# Tuning a nanobody against a LuxR-type regulator

The target is a LuxR C-terminal-related transcriptional regulator from Kitasatospora, possibly just one domain of it. The site of interest spans helices and loops, mixing hydrophobic side chains with charged ones.

Target sequence: MPDGKNDHSLVDKAGAAMSMVYPNRIGLDEHQVKVLALLATGMTLSQAATVLKHSVQTVTYTVRRLVARFEIKGDRAQLIHEAYCAGVITPRAPLHAPPADITPRRREVLRMVASGQSYSAIAQCLQISVDSVLSHVEALRRDLGARSRVELVSAAWSHRLLGPGDGPWQPASSVWRPSATTTR

Starting nanobody (VHH): QVQLQESGGGLVQAGGSLRLSCAVSGSSFDLVYFGWYRQAPGKQREFVASISWSGSTYYRDSVKGRFTISRDNAKNTVYLQMNSLKPEDTAVYYCNAEDIFALIRGSEYGYWGQGTQVTVSS

Folding the sequences together gives this model.
Amino acid sequence: MPDGKNDHSLVDKAGAAMSMVYPNRIGLDEHQVKVLALLATGMTLSQAATVLKHSVQTVTYTVRRLVARFEIKGDRAQLIHEAYCAGVITPRAPLHAPPADITPRRREVLRMVASGQSYSAIAQCLQISVDSVLSHVEALRRDLGARSRVELVSAAWSHRLLGPGDGPWQPASSVWRPSATTTR
Amino acid sequence: QVQLQESGGGLVQAGGSLRLSCAVSGSSFDLVYFGWYRQAPGKQREFVASISWSGSTYYRDSVKGRFTISRDNAKNTVYLQMNSLKPEDTAVYYCNAEDIFALIRGSEYGYWGQGTQVTVSS
């Protein structure tokens, strides 16, 4: 039985339960963890470098190594989502009740953003226009008070709209969802 | 090492305004979130407003539209502008800051000021 093309990387792309089984992501050094924590606040690489008293080049190389270690495509929002999944950084406690009106479509868009999907890839997958994806993302940013894709992911974790069970995005008919009956 | 000092509290009539200040001393480069909390006698401390390093702001629903949090990085000061004050806003207001260790290891690495009294008379 082929495990599917995604099964070879199931361990590194699966949801939170799979991330908890792979502690090599937990073995990050202090510098790597500080970089992730600062970026999770929405800082640029330059801003994070200033806080850490390092060159931008040093922080840039740190991020490249983290992207390789998490085996992702380099999207910063995905990197931060994976860092939360691995327990390397802790979401801030929510300061208010979650927004009441996050539609199922917007939750799906949110999960795809956290998976590192481009807006055009989201549009193709959901069979909607790119303008519709942008509208959903703008509504999410407004509801969650986020100014960037990274801040959106962090706010979603704080409000429990994303969690360890929200692994790499897959279409609803995906072969690697054998026991999952609810998608977050 | 990090110290937070609130000022600007006082007695004000309902409908009035106050501006609270929180002066931050010590190493401020590691501080990534600032917030205001309040505590009325006999009640638990509650969140009022916060601002991130990137400028993103959050407010308790009951103060949204009346209160504004801001910061001045040059002065290392965080402000809470409070307009249209109500007797229900009467409380001791506390400034809070969180560093990157709070994001890694939990809130025990946060810092608190001593508080400033705000009293709104009807």
């Amino acid at each position: 039985m082929p495990d599917g093309k995604n099964d070879h990387s199931l361990v590194d792309k699966a949801g939170a339960a799979m991330s908890m089984v792979y502690p090599n992501r937990i073995g990050l050094d202090e510098h790597q963890v500080k970089v992730l924590a600062l970026l999770a606040t929405g800082m640029t690489l330059s801003q994070a470098a200033t806080v850490l008293k390092h060159s931008v080049q040093t922080v840039t190389y740190t991020v490249r190594r983290l992207v390789a270690r998490f085996e992702i495509k380099g999207d910063r929002a995905q990197l931060i989502h994976e860092a939360y999944c691995a327990g390397v950084i802790t979401p801030r406690a929510p300061l208010h009740a979650p927004p009441a009106d996050i539609t199922p479509r917007r939750r799906e868009v949110l999960r795809m953003v956290a998976s590192g999907q481009s807006y055009s890839a989201i549009a193709q997958c959901l069979q909607i226009s790119v303008d519709s994806v942008l509208s959903h993302v703008e509504a999410l940013r407004r509801d969650l008070g986020a100014r960037s894709r990274v801040e959106l992911v962090s706010a979603a974790w704080s409000h429990r709209l994303l969690g360890p069970g929200d692994g790499p995005w897959q279409p609803a008919s995906s072969v690697w969802r054998p026991s999952a009956t609810t998608t977050r | 090492q990090v110290q937070l000092q609130e000022s600007g509290g006082g007695l004000v009539q309902a409908g009035g305004s106050l501006r609270l200040s929180c002066a931050v001393s010590g190493s401020s480069f590691d501080l990534v979130y600032f917030g205001w909390y309040r505590q009325a006698p006999g009640k638990q401390r509650e969140f009022v407003a916060s601002i991130s390093w990137s400028g993103s702001t959050y407010y308790r629903d009951s103060v949204k539209g009346r209160f504004t949090i801001s910061r001045d990085n040059a002065k290392n000061t965080v402000y809470l502008q409070m307009n249209s004050l109500k007797p229900e806003d009467t409380a001791v207001y506390y400034c809070n800051a969180e560093d990157i260790f709070a994001l890694i290891r939990g809130s025990e690495y946060g810092y608190w000021g001593q508080g400033t009294q705000v009293t709104v008379s009807s």

Every structure and binding outcome here comes from computation, with nothing measured experimentally. Numbering runs sequentially along each chain, not by an antibody scheme. Each variant makes replacements in the incumbent, the best nanobody so far.

## 1. What does I104Y do in CDR3?

The starting nanobody cannot be placed reliably on the target, so its Ile104 has no known partners. Tyrosine is predicted to be deleterious and is dropped. The placement remains uncertain, leaving no contacts to explain why.

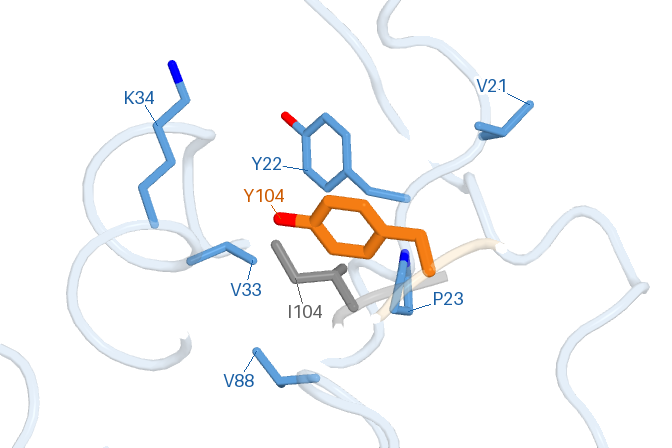
I104Y, with the old side chain gray, the new one orange, and target residues including Tyr22, Val33 and Lys34 blue. In every panel, a dashed line is a polar contact in that particular model; the description keeps to bonds found in a majority of the models.

## 2. How does G110S fare?

The binder's Gly110, also in CDR3, likewise has no assignable contacts. The replacement is predicted to be neutral, and the start remains the incumbent. Serine finds no consistent partner, which may be why it matters little.

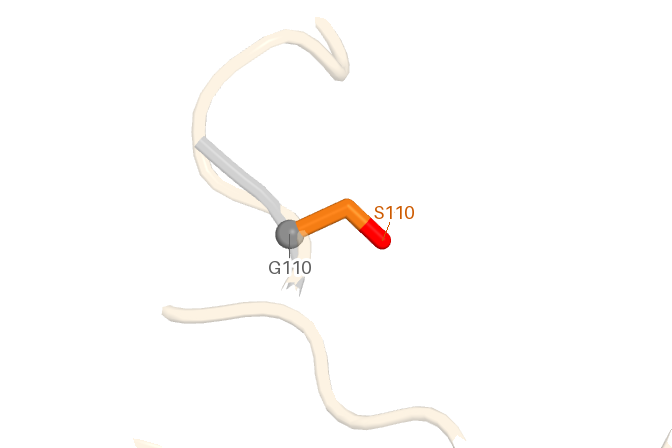
G110S, with no target residue near enough to draw.

## 3. What about I104Q?

This variant makes the binder's Ile104 polar, its partners still unknown. Glutamine is predicted to diminish binding, so isoleucine stays. Again there is no trustworthy pose to interpret.

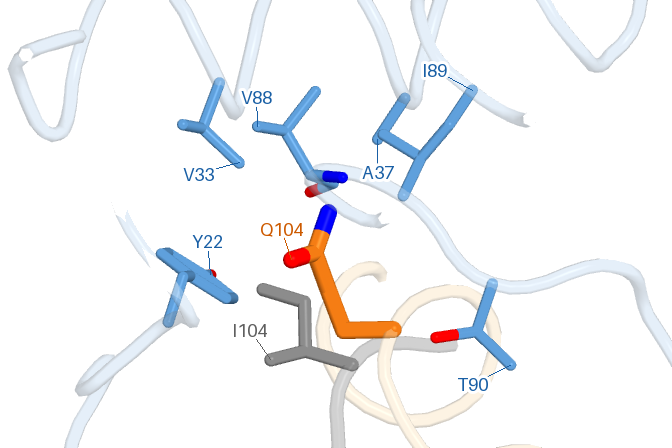
I104Q beside target Val33, Ala37 and Thr90.

## 4. What follows from S56T?

The binder's Ser56 lies in CDR2, with no contacts yet defined. The modelled interface improves, and S56T is carried forward. Threonine only grazes target Arg147 and Glu151; its branched side chain may steady the loop while retaining a hydroxyl for these charged neighbours.

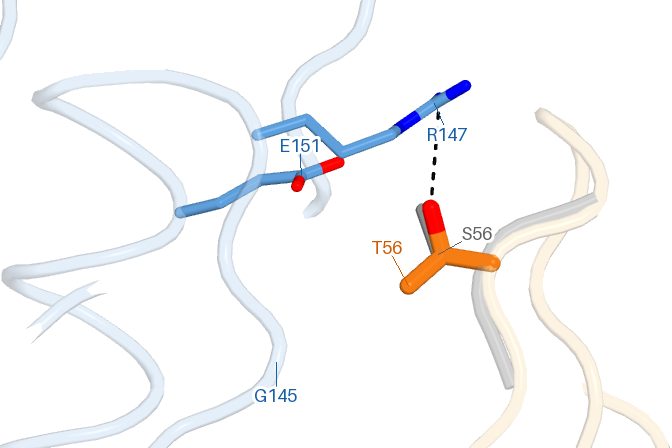
S56T near target Gly145, Arg147 and Glu151.

## 5. How does W53L affect the fit?

In CDR2, Trp53 rests against target Met43, Gln47 and Val51. Leucine is predicted to be beneficial and joins the incumbent.

It keeps only the Met43 contact, and the nanobody shifts, giving up CDR3 contacts with target Thr41 and Thr90. In exchange, binder Ser54 meets Met43, while binder Ser50 and Thr56 hydrogen-bond to target Arg92 and Glu151, respectively. Removing the bulky indole probably lets CDR2 settle.

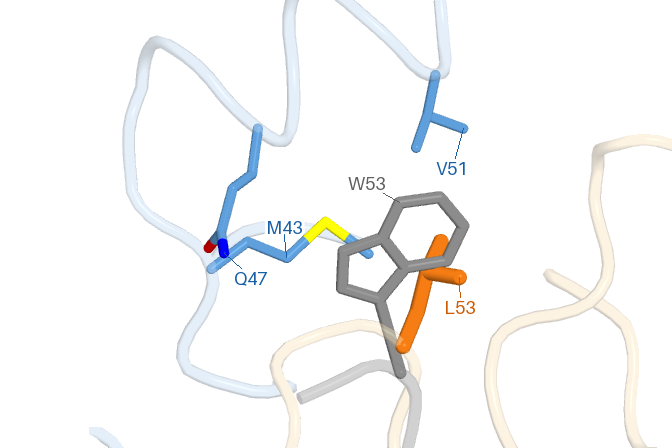
W53L with target Met43, Gln47 and Val51.

## 6. What comes of F29Y/S107T?

Phe29 in CDR1 brushes target Val51, while Ser107 in CDR3 has no regular partner. The modelled interface deteriorates sharply, and neither replacement is kept. Neither new residue holds a contact, and the pose moves, bringing binder Trp112 against target Met1. These contacts do not reveal which replacement is responsible.

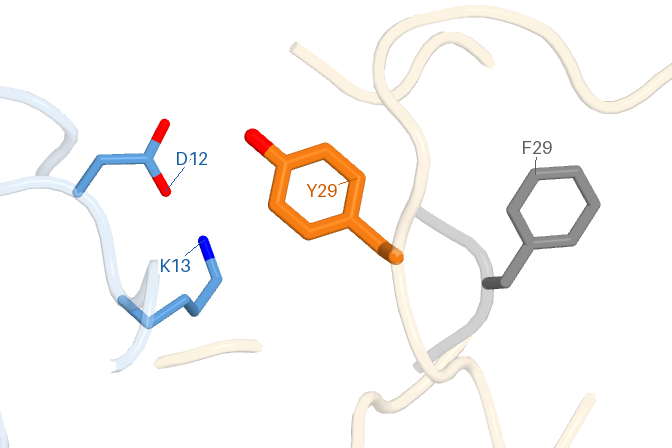
F29Y near target Asp12 and Lys13.

## 7. What happens with Y58N/F101Y?

Tyr58 in CDR2 leans on target Leu95, and Phe101 in CDR3 on target Lys34. The pair is predicted to boost binding and is adopted. Asn58 retains Leu95 and also reaches target Gly145, hydrogen-bonding to its backbone, whereas Tyr101 has no stable contact at this stage. The new bond is a plausible cause, though neither replacement is tested alone.

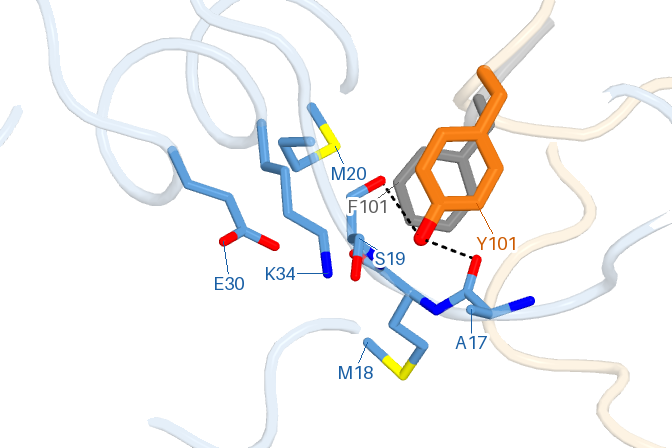
F101Y among target Met18, Glu30 and Lys34.

## 8. How does CDR3 respond to L103I/R105F?

The binder's Leu103 touches target Ala37 and shares a backbone hydrogen bond with target Thr90, which binder Arg105 skims. The combination is predicted to be deleterious, so the incumbent stands.

In a shifted pose, Ile103 meets target Thr41, and Phe105 meets target Ala17 and Met18. CDR2 loses its packing on target Met43 and its bond to Gly145. The phenyl ring may draw the nanobody toward a competing patch.

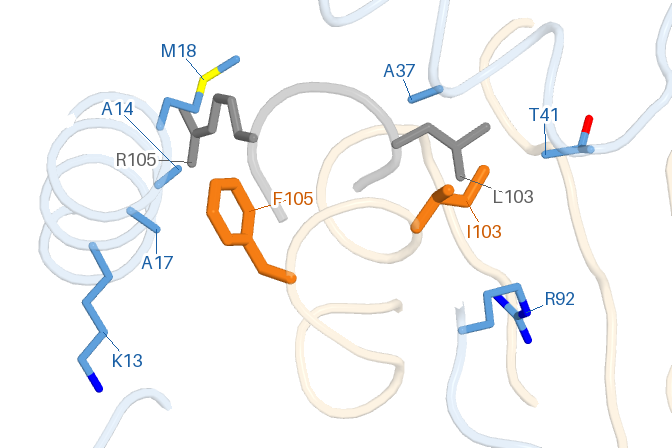
L103I/R105F with target Ala17, Met18, Ala37 and Thr41.

## 9. What is the effect of Y33W/T56N?

Tyr33 in CDR1 lies against target Thr41 and Arg92; binder Thr56 contacts target Arg147 and hydrogen-bonds to Glu151. This variant is predicted to diminish binding greatly and is discarded.

Trp33 trades Thr41 for target Leu95, and Asn56 keeps the bond to Glu151 but no longer packs there. The nanobody moves, separating its Glu98 from Arg92 and its Ile100 from target Ala37, and breaking the bond to target Gly145. Either larger side chain could force that movement.

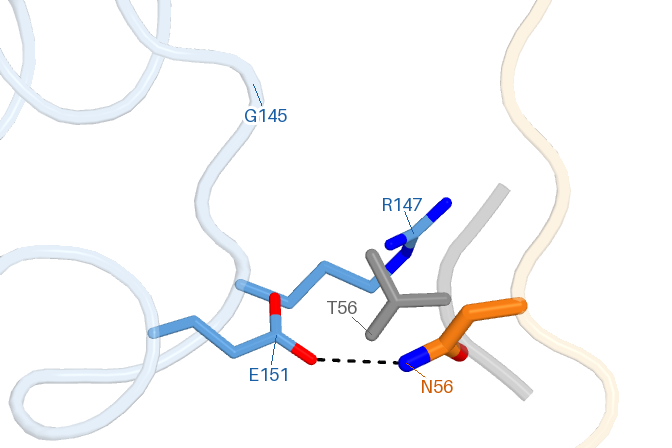
T56N beside target Gly145, Arg147 and Glu151.

## 10. Where does G55L/A102N lead?

Gly55 in CDR2 just reaches target Arg147, as Ala102 in CDR3 does target Thr90. The modelled interface deteriorates, and both originals stay. Leu55 bonds to Arg147 through its backbone and Asn102 still skims Thr90, so the contacts leave the decline unexplained.

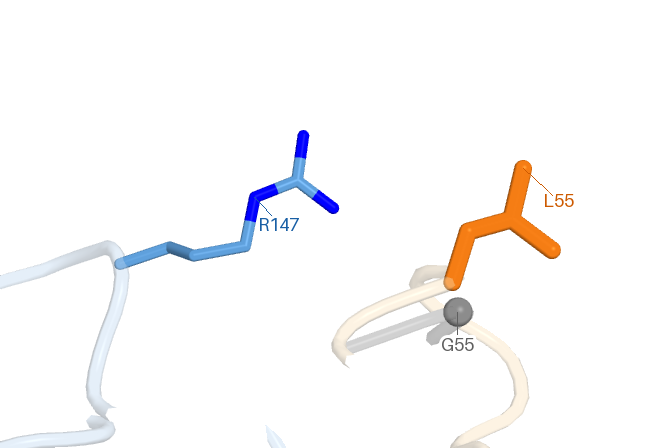
G55L next to target Arg147.

## 11. What does D30Y/S50G change?

Asp30 in CDR1 has no lasting contact, and Ser50 in CDR2 now only brushes target Arg92 and Leu95. Together the replacements are predicted to be beneficial, and both are kept.

Tyr30 hydrogen-bonds to target Lys34 and covers target Val51, while Gly50 has no partner. These additions probably outweigh the loss of binder Glu98's packing on Arg92 and binder Ile104's bond to target Thr90, although glycine may contribute too.

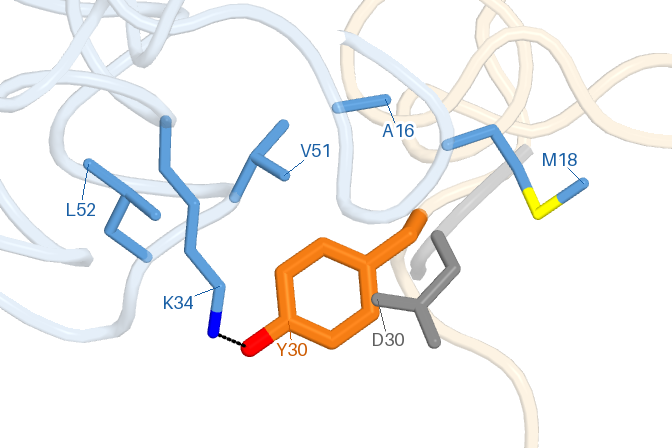
D30Y with target Lys34, Val51 and Leu52.

## 12. How does F34Y/L103I compare?

Phe34 in CDR1 does not engage the target; binder Leu103 still contacts target Ala37 and Thr90. The pair is predicted to be neutral and is not adopted. Tyr34 stays unengaged, while Ile103 preserves both contacts and adds target Ile89. Isoleucine thus seems tolerated, pointing to R105F as the likelier problem in variant 8.

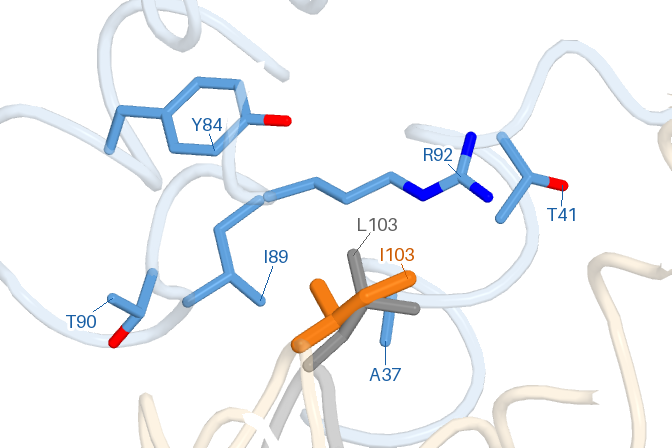
L103I among target Ala37, Ile89 and Thr90.

## 13. What results from Y30E/N58D?

The binder's Tyr30 spans target Lys34 and Val51, and its Asn58 holds target Leu95 and Gly145. The two acids are predicted to be strongly deleterious and are rejected.

Binder Glu30 finds no dependable partner, Asp58 bonds to target His96 instead, and the shifted pose loses packing on target Thr41, Met43 and Arg147. Aspartate cannot donate a hydrogen bond to a backbone carbonyl, and glutamate covers valine poorly, so both may contribute.

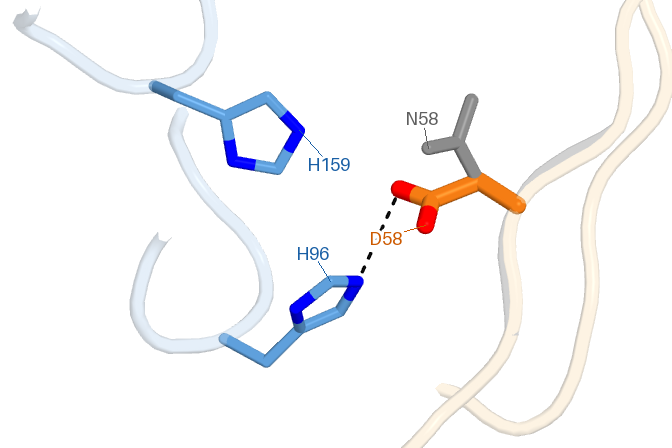
N58D near target His96 and His159.

## 14. And Y30L/G50S?

The binder's Tyr30 again starts against target Lys34 and Val51, with its Gly50 unengaged. The modelled interface scarcely changes in quality, so the incumbent remains.

Leu30 keeps only Val51, and binder Tyr101 loses the packing it has by now made on Lys34. New hydrogen bonds, from Ser50 to target Arg92 and from binder Ser54 to the backbone of target Thr41, may compensate.

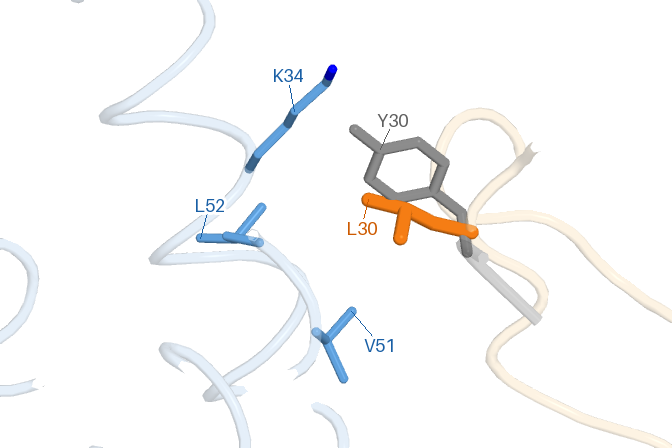
Y30L beside target Lys34, Val51 and Leu52.

## 15. What do the charges in Y33R/A102E do?

The binder's Tyr33 sits on target Thr41 and Arg92, and its Ala102 grazes target Thr90. Predicted binding diminishes steeply, and the pair is dropped. No reliable pose emerges. Repulsion between the new arginine and Arg92 is one possibility, but the glutamate's effect cannot be separated.

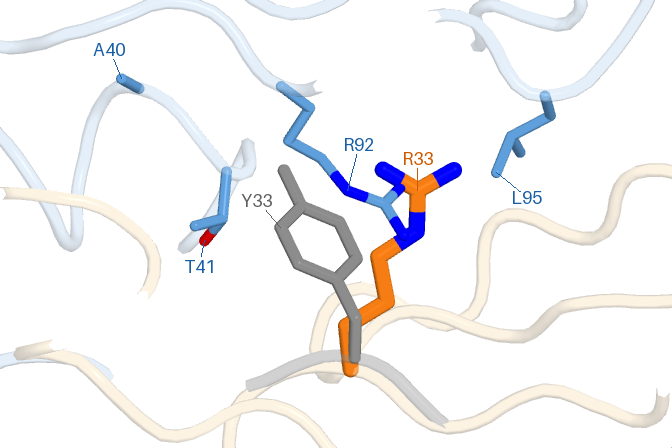
Y33R laid onto the earlier pose, with target Thr41, Arg92 and Leu95.

## 16. How does I100V play out?

Ile100 in CDR3 nestles against target Lys34, Ala37 and Leu38. With one carbon removed, the modelled interface deteriorates markedly, so isoleucine stays.

Valine loses Ala37, and the pose shifts, breaking hydrogen bonds from binder Thr56 and Asn58 to target Arg147 and Gly145. A snug fit on this helix apparently helps keep CDR2 aligned as well.

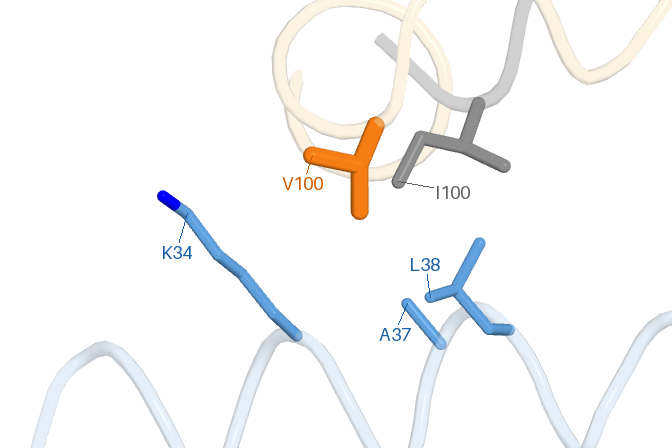
I100V against target Lys34, Ala37 and Leu38.

## 17. What happens under S52N/G106L?

Ser52 in CDR2 lightly touches target Thr41 and Glu151, and Gly106 in CDR3 skirts target Thr90. The variant is predicted to be severely deleterious and is set aside. It cannot be placed with confidence; perhaps one position needs a small residue, or CDR3 needs glycine's flexibility.

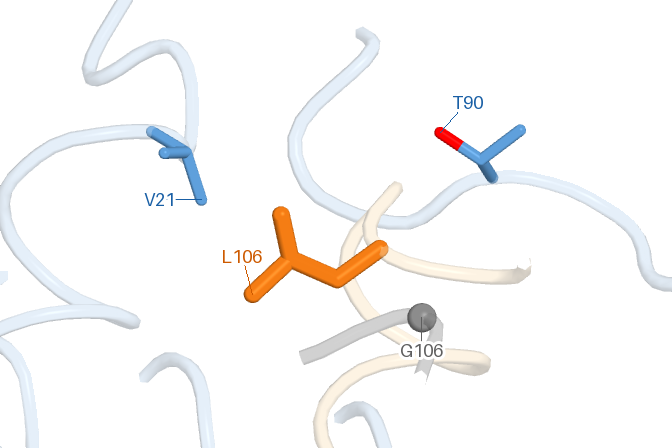
G106L near target Val21 and Thr90.

## 18. How does F29T/L53Y fare?

The binder's Phe29 now rests on target Lys53, and its Leu53 on target Met43. The pair is predicted to boost binding and enters the incumbent.

Thr29 only brushes target Val51, while Tyr53 spreads over target Met43, Gln47 and Val51. Binder Ser54 and Ile100 stop packing on target Met43 and Lys34, respectively. Tyrosine may offer tryptophan's reach with less bulk, though F29T could share the credit.

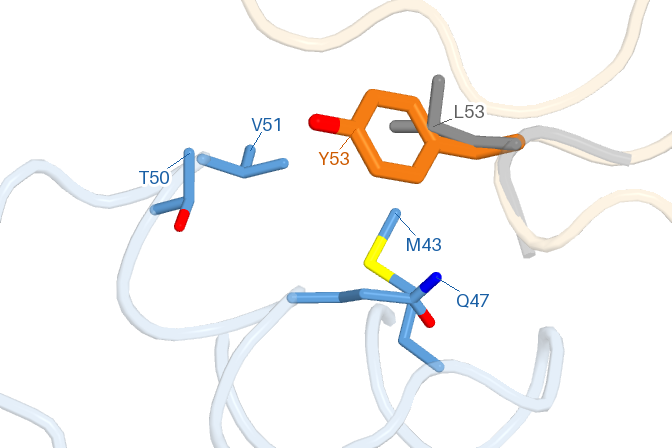
L53Y with target Met43, Gln47, Thr50 and Val51.

## Which design comes out ahead?

The best design carries F29T/D30Y/S50G/W53Y/S56T/Y58N/F101Y. Its modelled interface is confidently placed and greatly improved over the start.

Final sequence: QVQLQESGGGLVQAGGSLRLSCAVSGSSTYLVYFGWYRQAPGKQREFVAGISYSGTTNYRDSVKGRFTISRDNAKNTVYLQMNSLKPEDTAVYYCNAEDIYALIRGSEYGYWGQGTQVTVSS

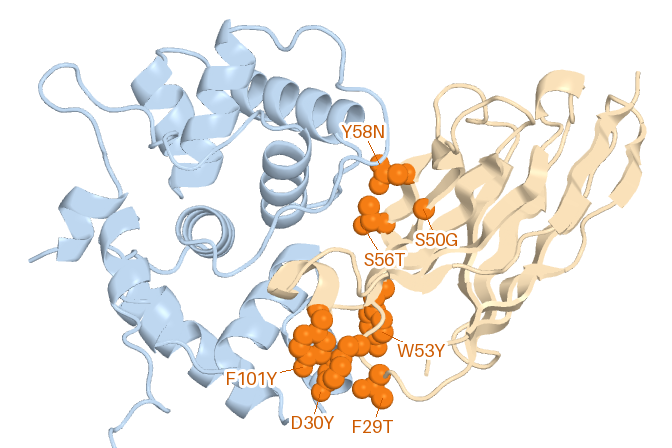
The final complex, with the target pale blue, the binder pale orange and side chains differing from the start as orange spheres.

## What does this target want from a binder?

Over the target's hydrophobic surface, the predictions favor close-fitting side chains: binder Ile100 on Ala37 and Leu38, Ile104 on Val33 and Ala37, and Val32 on Thr41 and Met43. Tyrosines suit places where greasy and polar groups mix. Binder Tyr30 and Tyr101 hydrogen-bond to target Lys34, with Tyr101 also reaching target Glu30. Binder Tyr53 covers target Met43, Gln47 and Val51, and Tyr33 lies on target Thr41 and Arg92.

Elsewhere, the predictions favor compact polar residues: binder Thr56 for target Arg147 and Glu151, and Asn58 for the backbone of target Gly145. Binder Glu98 forms a salt bridge with target Arg92, and the backbone of Leu103 pairs with that of target Thr90.

They disfavor shortening binder Ile100, tryptophan at 53 and, in the starting design, tyrosine or glutamine at 104. Paired variants suggest, less firmly, avoiding acids at 30 and 58, tryptophan or arginine at 33, tyrosine at 29, phenylalanine at 105, and added bulk at 52 or 106.